Mutating a nanobody against cell division protein ZapA

The target was cell division protein ZapA from Bacteria candidate phyla, possibly a single domain of it.

Target sequence: MKKTEVIVNIFGNDYRVISDDVDTERIKEVAEIVDAKMKEIHREFPLPSTTKIAVLACLNLVDDYLQRENQMNKKLSEMEERIRSLILKMDEAVP

Starting nanobody, numbered sequentially like the target: QVQLQESGGGLVQAGGSLKLSCTASGLKGFLIILGWFRQIARKKREFVASIETGDGEINYLDSVKGRFIISRDDAKNTLYLQMNSLKPEDTAVYYCAALVLYFLGGRIRIDSYWGQGTQVTVSS

In silico complex, binder last:
């Protein structure tokens, strides 16, 4: 198996990811998002603890994810109701 | 409304002491970190000390450890910074600040709040 090493920098620290099945662009994309959130929090309130900043970043990012998931489920439910309503109207128009 | 008001700054001789106070009102959240920062002219604001209201975790800038003591009085909603063995390099504008995590509209918000600052001048 072929091993691939990817190095990402998150909040000033390098992290090495070694895998025989690594999507380097995906890992870099994820690292960039985490890095950006940690820097945003630090800029607003420059805490000395990297661990605390990381936990706050996780809370915010997971909250964003859950909200987007909830909005998508709500849209899917609304689409299902519209389709059901259209089917009912079509049945009523063909007595 | 969130309001942070510092007091207790002034002029003091090297080796002397000052106690800063910050009255904080309107802070509501499930995680609150209170802290002191300072700004020396033409430099970025520098972390000095913090205290987390939940577990009481305290952190200090290395150069102030053993000289400065952060504390709070929950009954008075007041944050304190006891500054001992003051040095000329401690001269700065000191800011009271809060980082607050709270719920708004079913979402988690992270906001920071800052006082107006109080001048501390340490003469040699």
């Amino acid at each position: 198996m072929k091993k691939t090493e990817v190095i990402v920098n998150i909040f000033g620290n390098d992290y090495r990811v070694i895998s025989d099945d690594v999507d380097t662009e995906r890992i870099k994309e994820v690292a960039e998002i985490v890095d950006a959130k940690m820097k945003e929090i630090h800029r607003e309130f420059p805490l000395p603890s990297t661990t605390k900043i990381a936990v706050l970043a996780c809370l915010n990012l997971v909250d964003d994810y859950l909200q987007r998931e909830n909005q998508m489920n709500k849209k899917l439910s609304e689409m299902e109701e519209r389709i059901r309503s259209l089917i009912l109207k079509m049945d009523e128009a063909v007595p | 409304q969130v309001q942070l008001q510092e007091s207790g700054g002034g002029l003091v001789q090297a080796g002397g002491s000052l106690k800063l106070s910050c009255t904080a009102s309107g802070l509501k959240g499930f995680l609150i970190i209170l802290g002191w920062f300072r700004q020396i002219a033409r430099k970025k604001r520098e972390f000095v000390a913090s205290i987390e209201t939940g577990d009481g975790e305290i952190n200090y800038l290395d150069s102030v450890k053993g000289r400065f003591i952060i504390s709070r009085d929950d009954a008075k909603n007041t944050l304190y910074l006891q500054m001992n063995s003051l040095k000329p390099e401690d001269t700065a504008v000191y800011y009271c600040a809060a980082l607050v995590l709270y719920f708004l509209g079913g979402r988690i918000r992270i906001d920071s709040y800052w006082g107006q600052g109080t001048q501390v001048t340490v003469s040699s």

All structures and effects on binding described here are a prediction model's best guesses, and none was measured.

The first mutant, R107E/I108V/S112G, ranked far worse than the starting design. In the original CDR3 loop, Arg107 formed salt bridges with the target's Asp63 and Asp64, Ile108 hydrogen-bonded to the backbone or side chain of Asp63, and Ser112 bonded to the Glu44 backbone. The mutant could not be placed reliably. Glutamate facing aspartates was a plausible cause, though the three mutations were not separated.

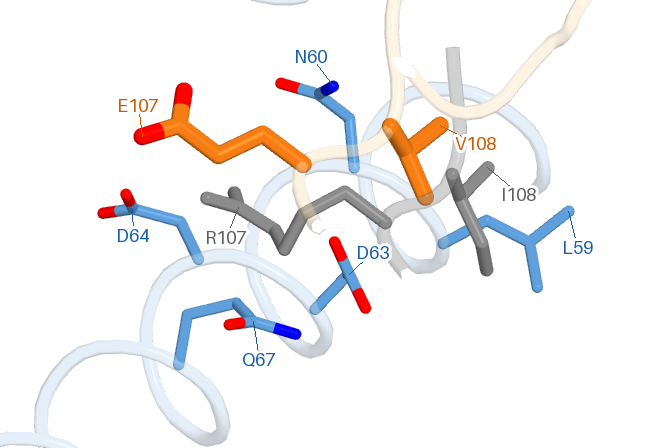
I108V and R107E near the target's Asn60, Asp63, Asp64 and Gln67, with old side chains gray, new ones orange and target residues blue. Dashes in these pictures mark polar contacts in a single prediction; some don't hold up in repeat predictions, and the text doesn't count them.

With I110T, predicted binding was essentially unchanged. CDR3's Ile110 had rested against the target's Asn60, and threonine hydrogen-bonded to it instead, while the binder's Leu31 picked up the target's Leu56. The polar contact seemed an even trade for the nonpolar one, and the starting design remained the current lead.

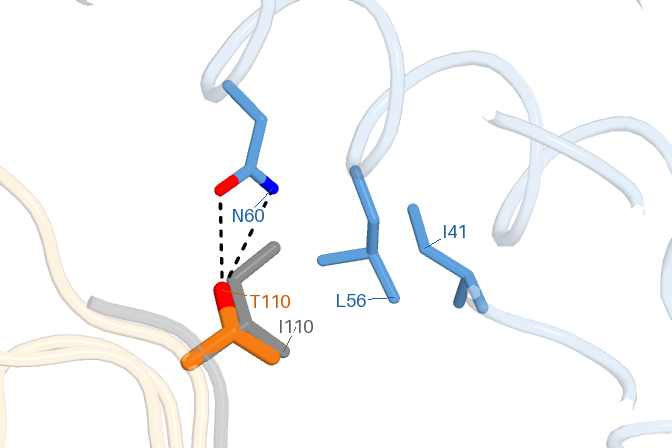
I110T with the target's Ile41, Leu56 and Asn60.

L99N was predicted to bind far more weakly. Leu99 in CDR3 had leaned on Phe45, in a target loop, and asparagine left the complex without a dependable arrangement. A polar amide was probably a poor partner for that hydrophobic ring.

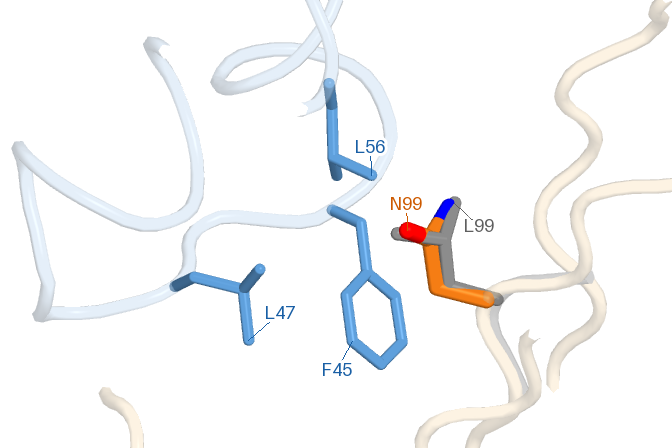
L99N with the target's Phe45, Leu47 and Leu56.

The modelled interface deteriorated sharply with A97V/L101F. These CDR3 positions had touched the target's Phe45 and Leu56, respectively, and the mutant's placement was uncertain. Both side chains stayed hydrophobic but grew, so crowding at either site was a possible explanation.

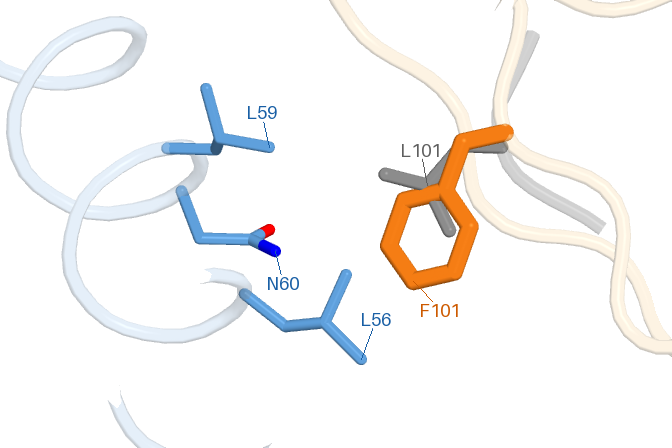
L101F with the target's Leu56, Leu59 and Asn60.

R107P ranked worse, and no trustworthy binding geometry emerged. Proline could supply neither the charge that had paired with the target's Asp63 and Asp64 nor the length that had reached Gln67. It may also have constrained the loop's backbone.

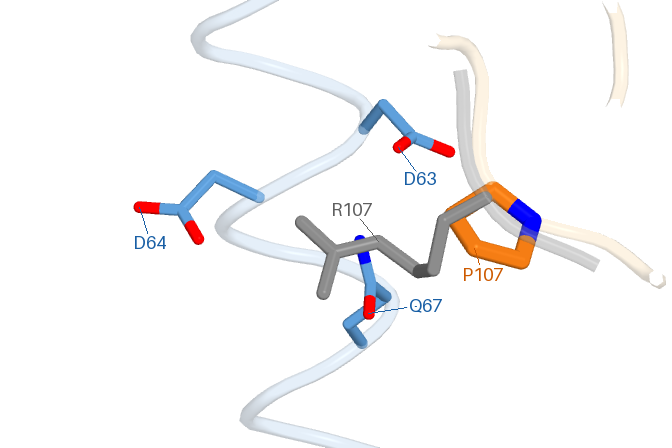
R107P with the target's Asp63, Asp64 and Gln67.

R107Y was likewise expected to reduce affinity. Tyrosine still lay against the target's Gln67, but arginine's interactions with Asp63 and Asp64 disappeared. A large neutral ring apparently could not replace a positive group on this acidic stretch of helix.

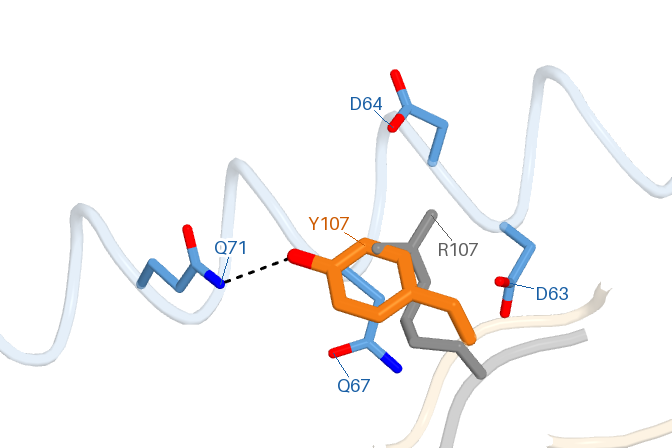
R107Y with the target's Asp63, Asp64, Gln67 and Gln71.

For L99P/I108L/S112I, predicted binding was greatly reduced. The original CDR3 residues had engaged the target's Phe45, Asp63 and Glu44, respectively, and the mutant found no convincing position. Proline might have distorted the loop, and isoleucine lacked serine's hydroxyl, but neither could be singled out.

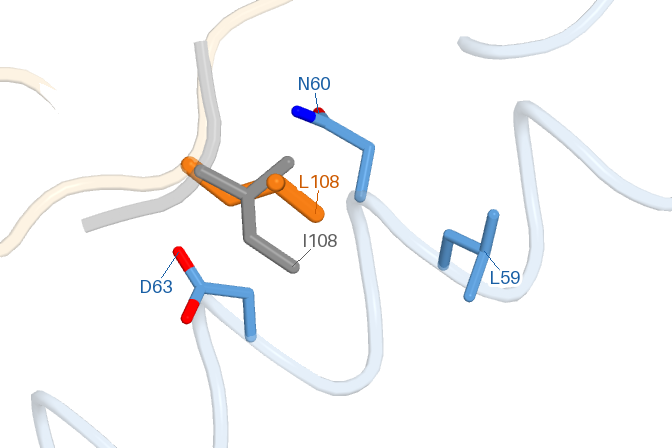
I108L with the target's Leu59, Asn60 and Asp63.

L31W improved the modelled interface and became the current lead. Leu31 in CDR1 had made no consistent contact, whereas tryptophan spread across Val55, Leu56 and Leu59 on a target helix. Its broad ring system presumably covered hydrophobic surface that leucine was too small to reach.

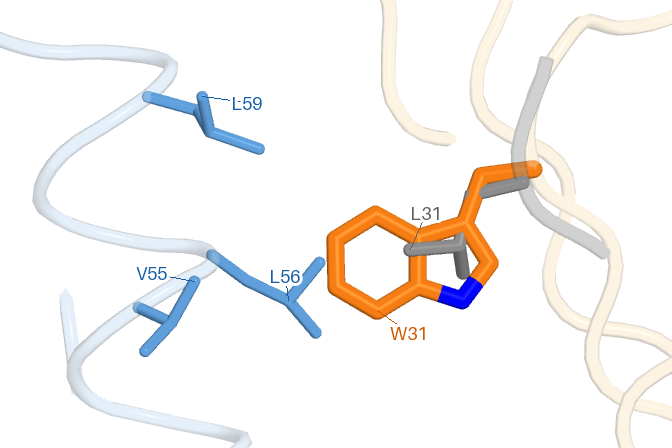
L31W with the target's Val55, Leu56 and Leu59.

I33F/E52W/L99V ranked worse than this lead. In CDR1, Phe33 kept isoleucine's contact with the target's Leu47 but exchanged Lys52 for Pro48. In CDR2, Trp52 lay against the target's Leu47 and Lys52 without glutamate's salt bridge, although the binder's Asp55 formed one instead. Val99 still met the target's Phe45. Trp31, however, lost its whole hydrophobic patch, suggesting that the added bulk had disturbed the neighbouring fit.

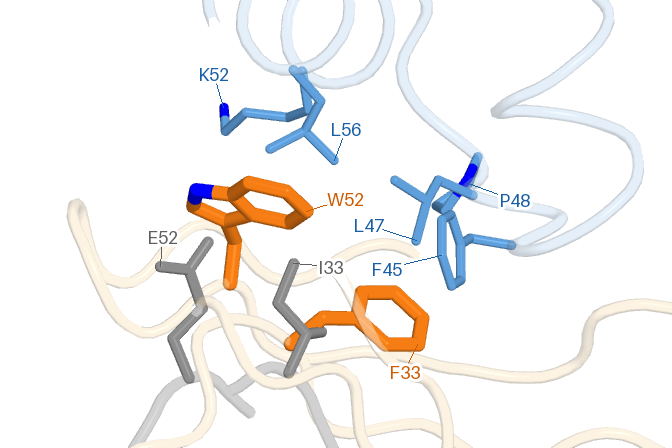
I33F and E52W with the target's Phe45, Leu47, Pro48 and Lys52.

R109P/I110W/S112A was predicted to bind more tightly and was carried forward as the current lead. Ile110 had touched the target's Leu56 and Asn60; tryptophan kept Asn60 and extended to Glu40, Ile41 and Glu44, while the binder's Leu99 took up Leu56. Ala112 gave up serine's hydrogen bonds to Glu44 but stayed against it and Phae45's side chain at the start of the target loop. Position 109 made no lasting contact before or after. The wider reach of Trp110 was an appealing explanation, but it was never tested alone.

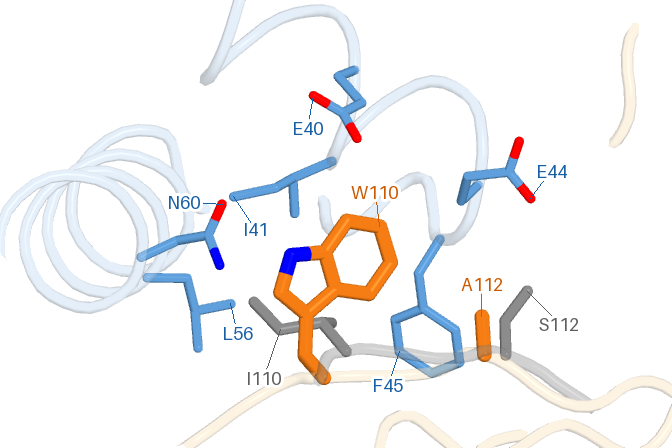
I110W and S112A with the target's Glu40, Ile41, Glu44, Phe45 and Asn60.

The CDR2 pair E52D/N59L was expected to enhance affinity, and this mutant became the current lead. The shorter Asp52 kept the salt bridge to the target's Lys52 and also nestled against it, and the binder's Asp55 joined the pairing. Leucine at binder position 59 grazed the target's Leu47, Pro48 and Ser49, where asparagine had made no regular contact. Trp31 and Ile33 let go of the lysine, and Ala112 of Phe45. A better arrangement of negative charge around the lysine may have outweighed those losses, though the leucine could also have contributed.

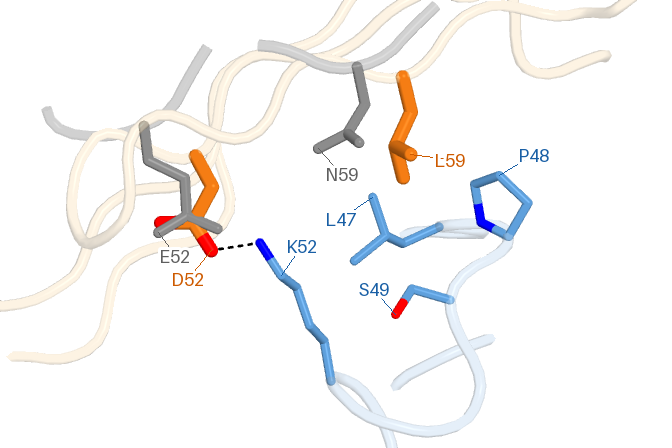
E52D and N59L with the target's Leu47, Pro48, Ser49 and Lys52.

I33L/G106D/I108G ranked far below the current lead. Leu33 kept the target's Phe45 but traded Leu47 for Lys52. In CDR3, Asp106 lost glycine's faint contact with the target's Asp63, and Gly108 only brushed that residue, without the former backbone hydrogen bond. The binder's Arg107 also lost Asp63, and Leu101 moved from the target's Leu56 to Leu59. Charge repulsion or extra flexibility could have unsettled the loop.

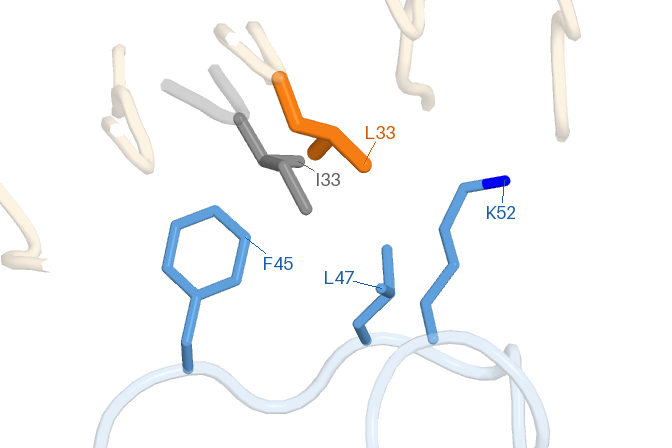
I33L with the target's Phe45, Leu47 and Lys52.

Predicted binding also fell steeply with W31Y/I33A/E57Y. Tyr31 did not hold tryptophan's patch on the target helix, Ala33 retained the target's Phe45 but not Leu47, and CDR2's Tyr57 touched Pro48 instead of forming a salt bridge with Lys52. The whole nanobody shifted, and its Asp55 lost the lysine too. New contacts with the target's Pro46 and Leu56 apparently did not compensate for weakening several anchors together.

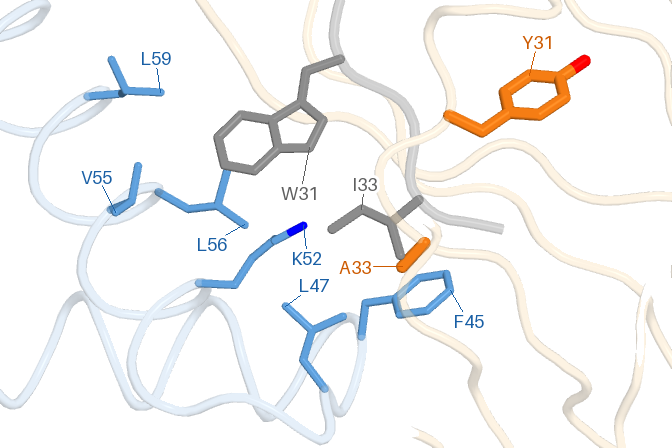
I33A and W31Y with the target's Phe45, Leu47, Val55, Leu56 and Leu59.

W31L/A112S, which restored two starting residues, was predicted to bind more weakly. Leu31 only skimmed the target's Leu56, leaving Val55 and Leu59 uncovered. Ser112 made glancing contact with Glu44 and Phae45 where alanine had sat against Glu44, and the framework's Trp114 lost its hydrogen bond to the Glu44 backbone. The result agreed with the earlier gain from L31W, although serine may have shared responsibility.

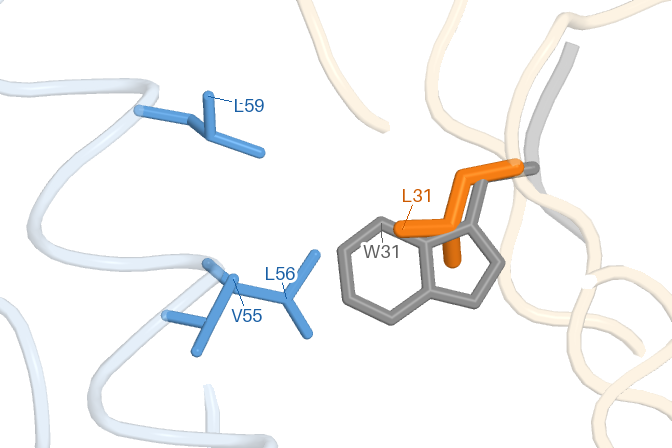
W31L with the target's Val55, Leu56 and Leu59.

The modelled interface deteriorated with R107K. Lysine preserved the positive charge and the contact with the target's Gln67, yet formed no salt bridge with Asp63 or Asp64. Charge alone therefore seemed insufficient: arginine's longer reach and flat guanidinium group probably allowed it to span the neighbouring aspartates.

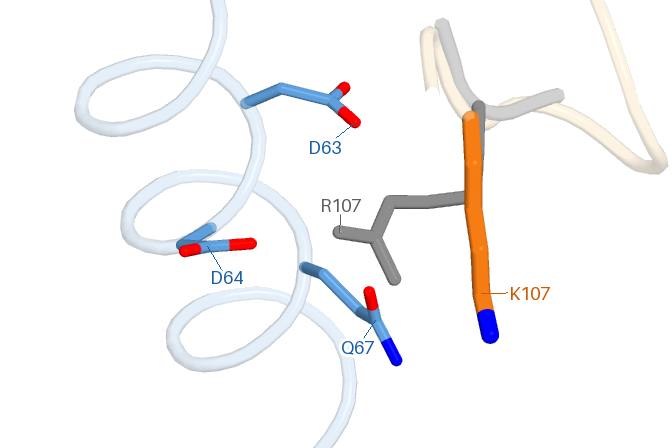
R107K with the target's Asp63, Asp64 and Gln67.

I33D was expected to reduce affinity greatly. Ile33 had sat against the target's Phe45 and Leu47, and with aspartate the model could not settle on a binding mode. Burying a carboxylate against these nonpolar side chains would likely have been costly, even with the target's Lys52 nearby.

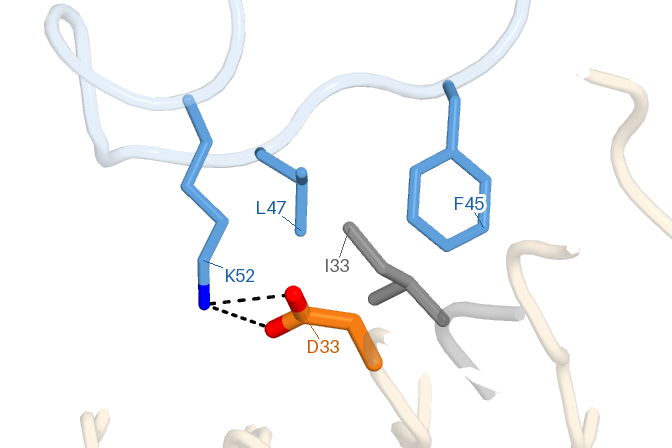
I33D with the target's Phe45, Leu47 and Lys52.

W31F/I108F ranked much worse. Phe108 preserved both the backbone hydrogen bond and the close contact with the target's Asp63, but Phe31 did not maintain tryptophan's contacts with Val55, Leu56 and Leu59. Together with the tyrosine result, this suggested that a single ring was too small at position 31, though both mutants carried other mutations.

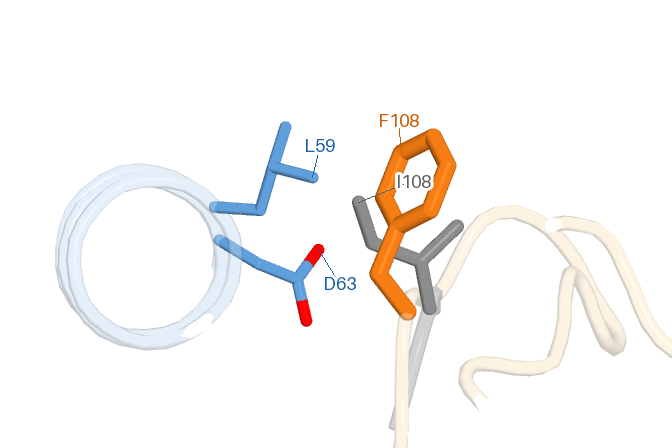
I108F with the target's Leu59 and Asp63.

With R107L, predicted binding was strongly reduced. Leucine still touched the target's Asp63 and Gln67, but the salt bridges were gone. A nonpolar side chain beside carboxylates may have displaced their water while offering no charge in return.

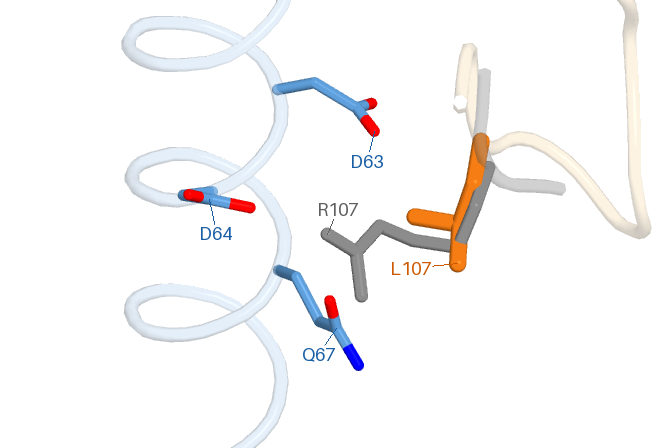
R107L with the target's Asp63, Asp64 and Gln67.

G35D ranked worse than the current lead. Gly35 in CDR1 had only just reached the target's Phe45, and aspartate pressed against the ring. The binder's Ala112 regained Phe45, but Ile33 lost it, and Trp110 lost the target's Glu40. The new side chain probably crowded a hydrophobic site and brought an unwelcome charge.

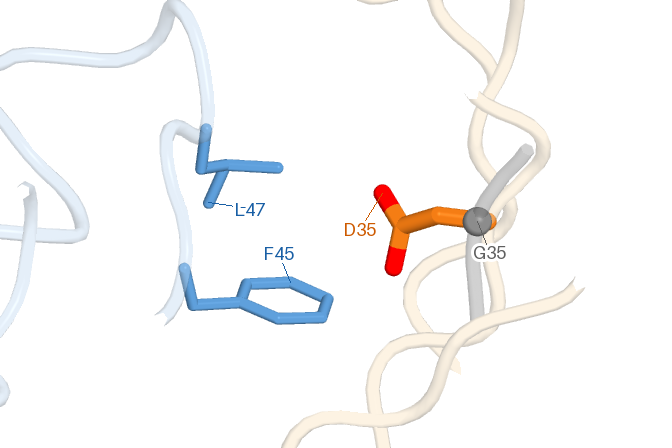
G35D with the target's Phe45 and Leu47.

The best design overall was the lead carrying L31W/E52D/N59L/R109P/I110W/S112A. It ranked far better than the starting nanobody, and its predicted interface was of moderate confidence.

Final sequence: QVQLQESGGGLVQAGGSLKLSCTASGLKGFWIILGWFRQIARKKREFVASIDTGDGEILYLDSVKGRFIISRDDAKNTLYLQMNSLKPEDTAVYYCAALVLYFLGGRIPWDAYWGQGTQVTVSS

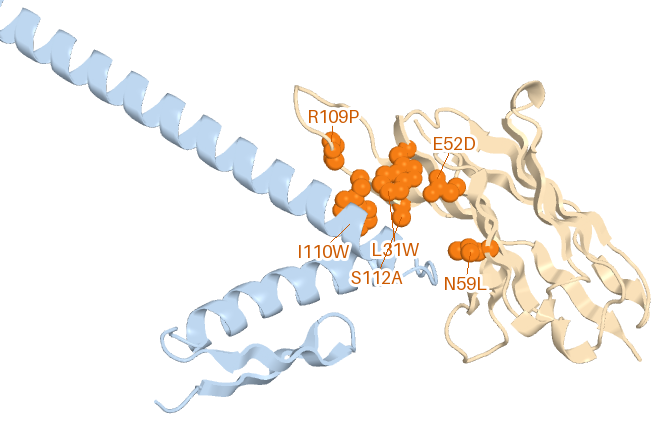
The whole final complex, with the target pale blue, the binder pale orange and side chains that differ from the start as orange spheres.

The predictions favored a hydrophobic enclosure for the target's loop from Phe45 to Pro48, supplied by the binder's Ile33, Ala97 and Leu99 and the framework's Phe37, Phe47 and Trp114, with glycine leaving room at position 35. On the target's helices, they favored tryptophan at binder position 31 over Val55, Leu56 and Leu59, with Leu101 also against Leu56. Trp110, reaching from the target's Glu40 to Asn60, and a small Ala112 beside Glu44 were favored as part of a combination with Pro109.

The target's charged sites were best served, in the predictions, by opposite charges: the binder's Asp52, Asp55 and Glu57 around Lys52, and specifically arginine at position 107 for Asp63 and Asp64, supported by the backbone hydrogen bond at position 108. The changes they argued against were polar or charged side chains at binder positions 33, 35 and 99, smaller residues at 31, replacement of Arg107 even by lysine and, less certainly, added bulk at 97 or 101.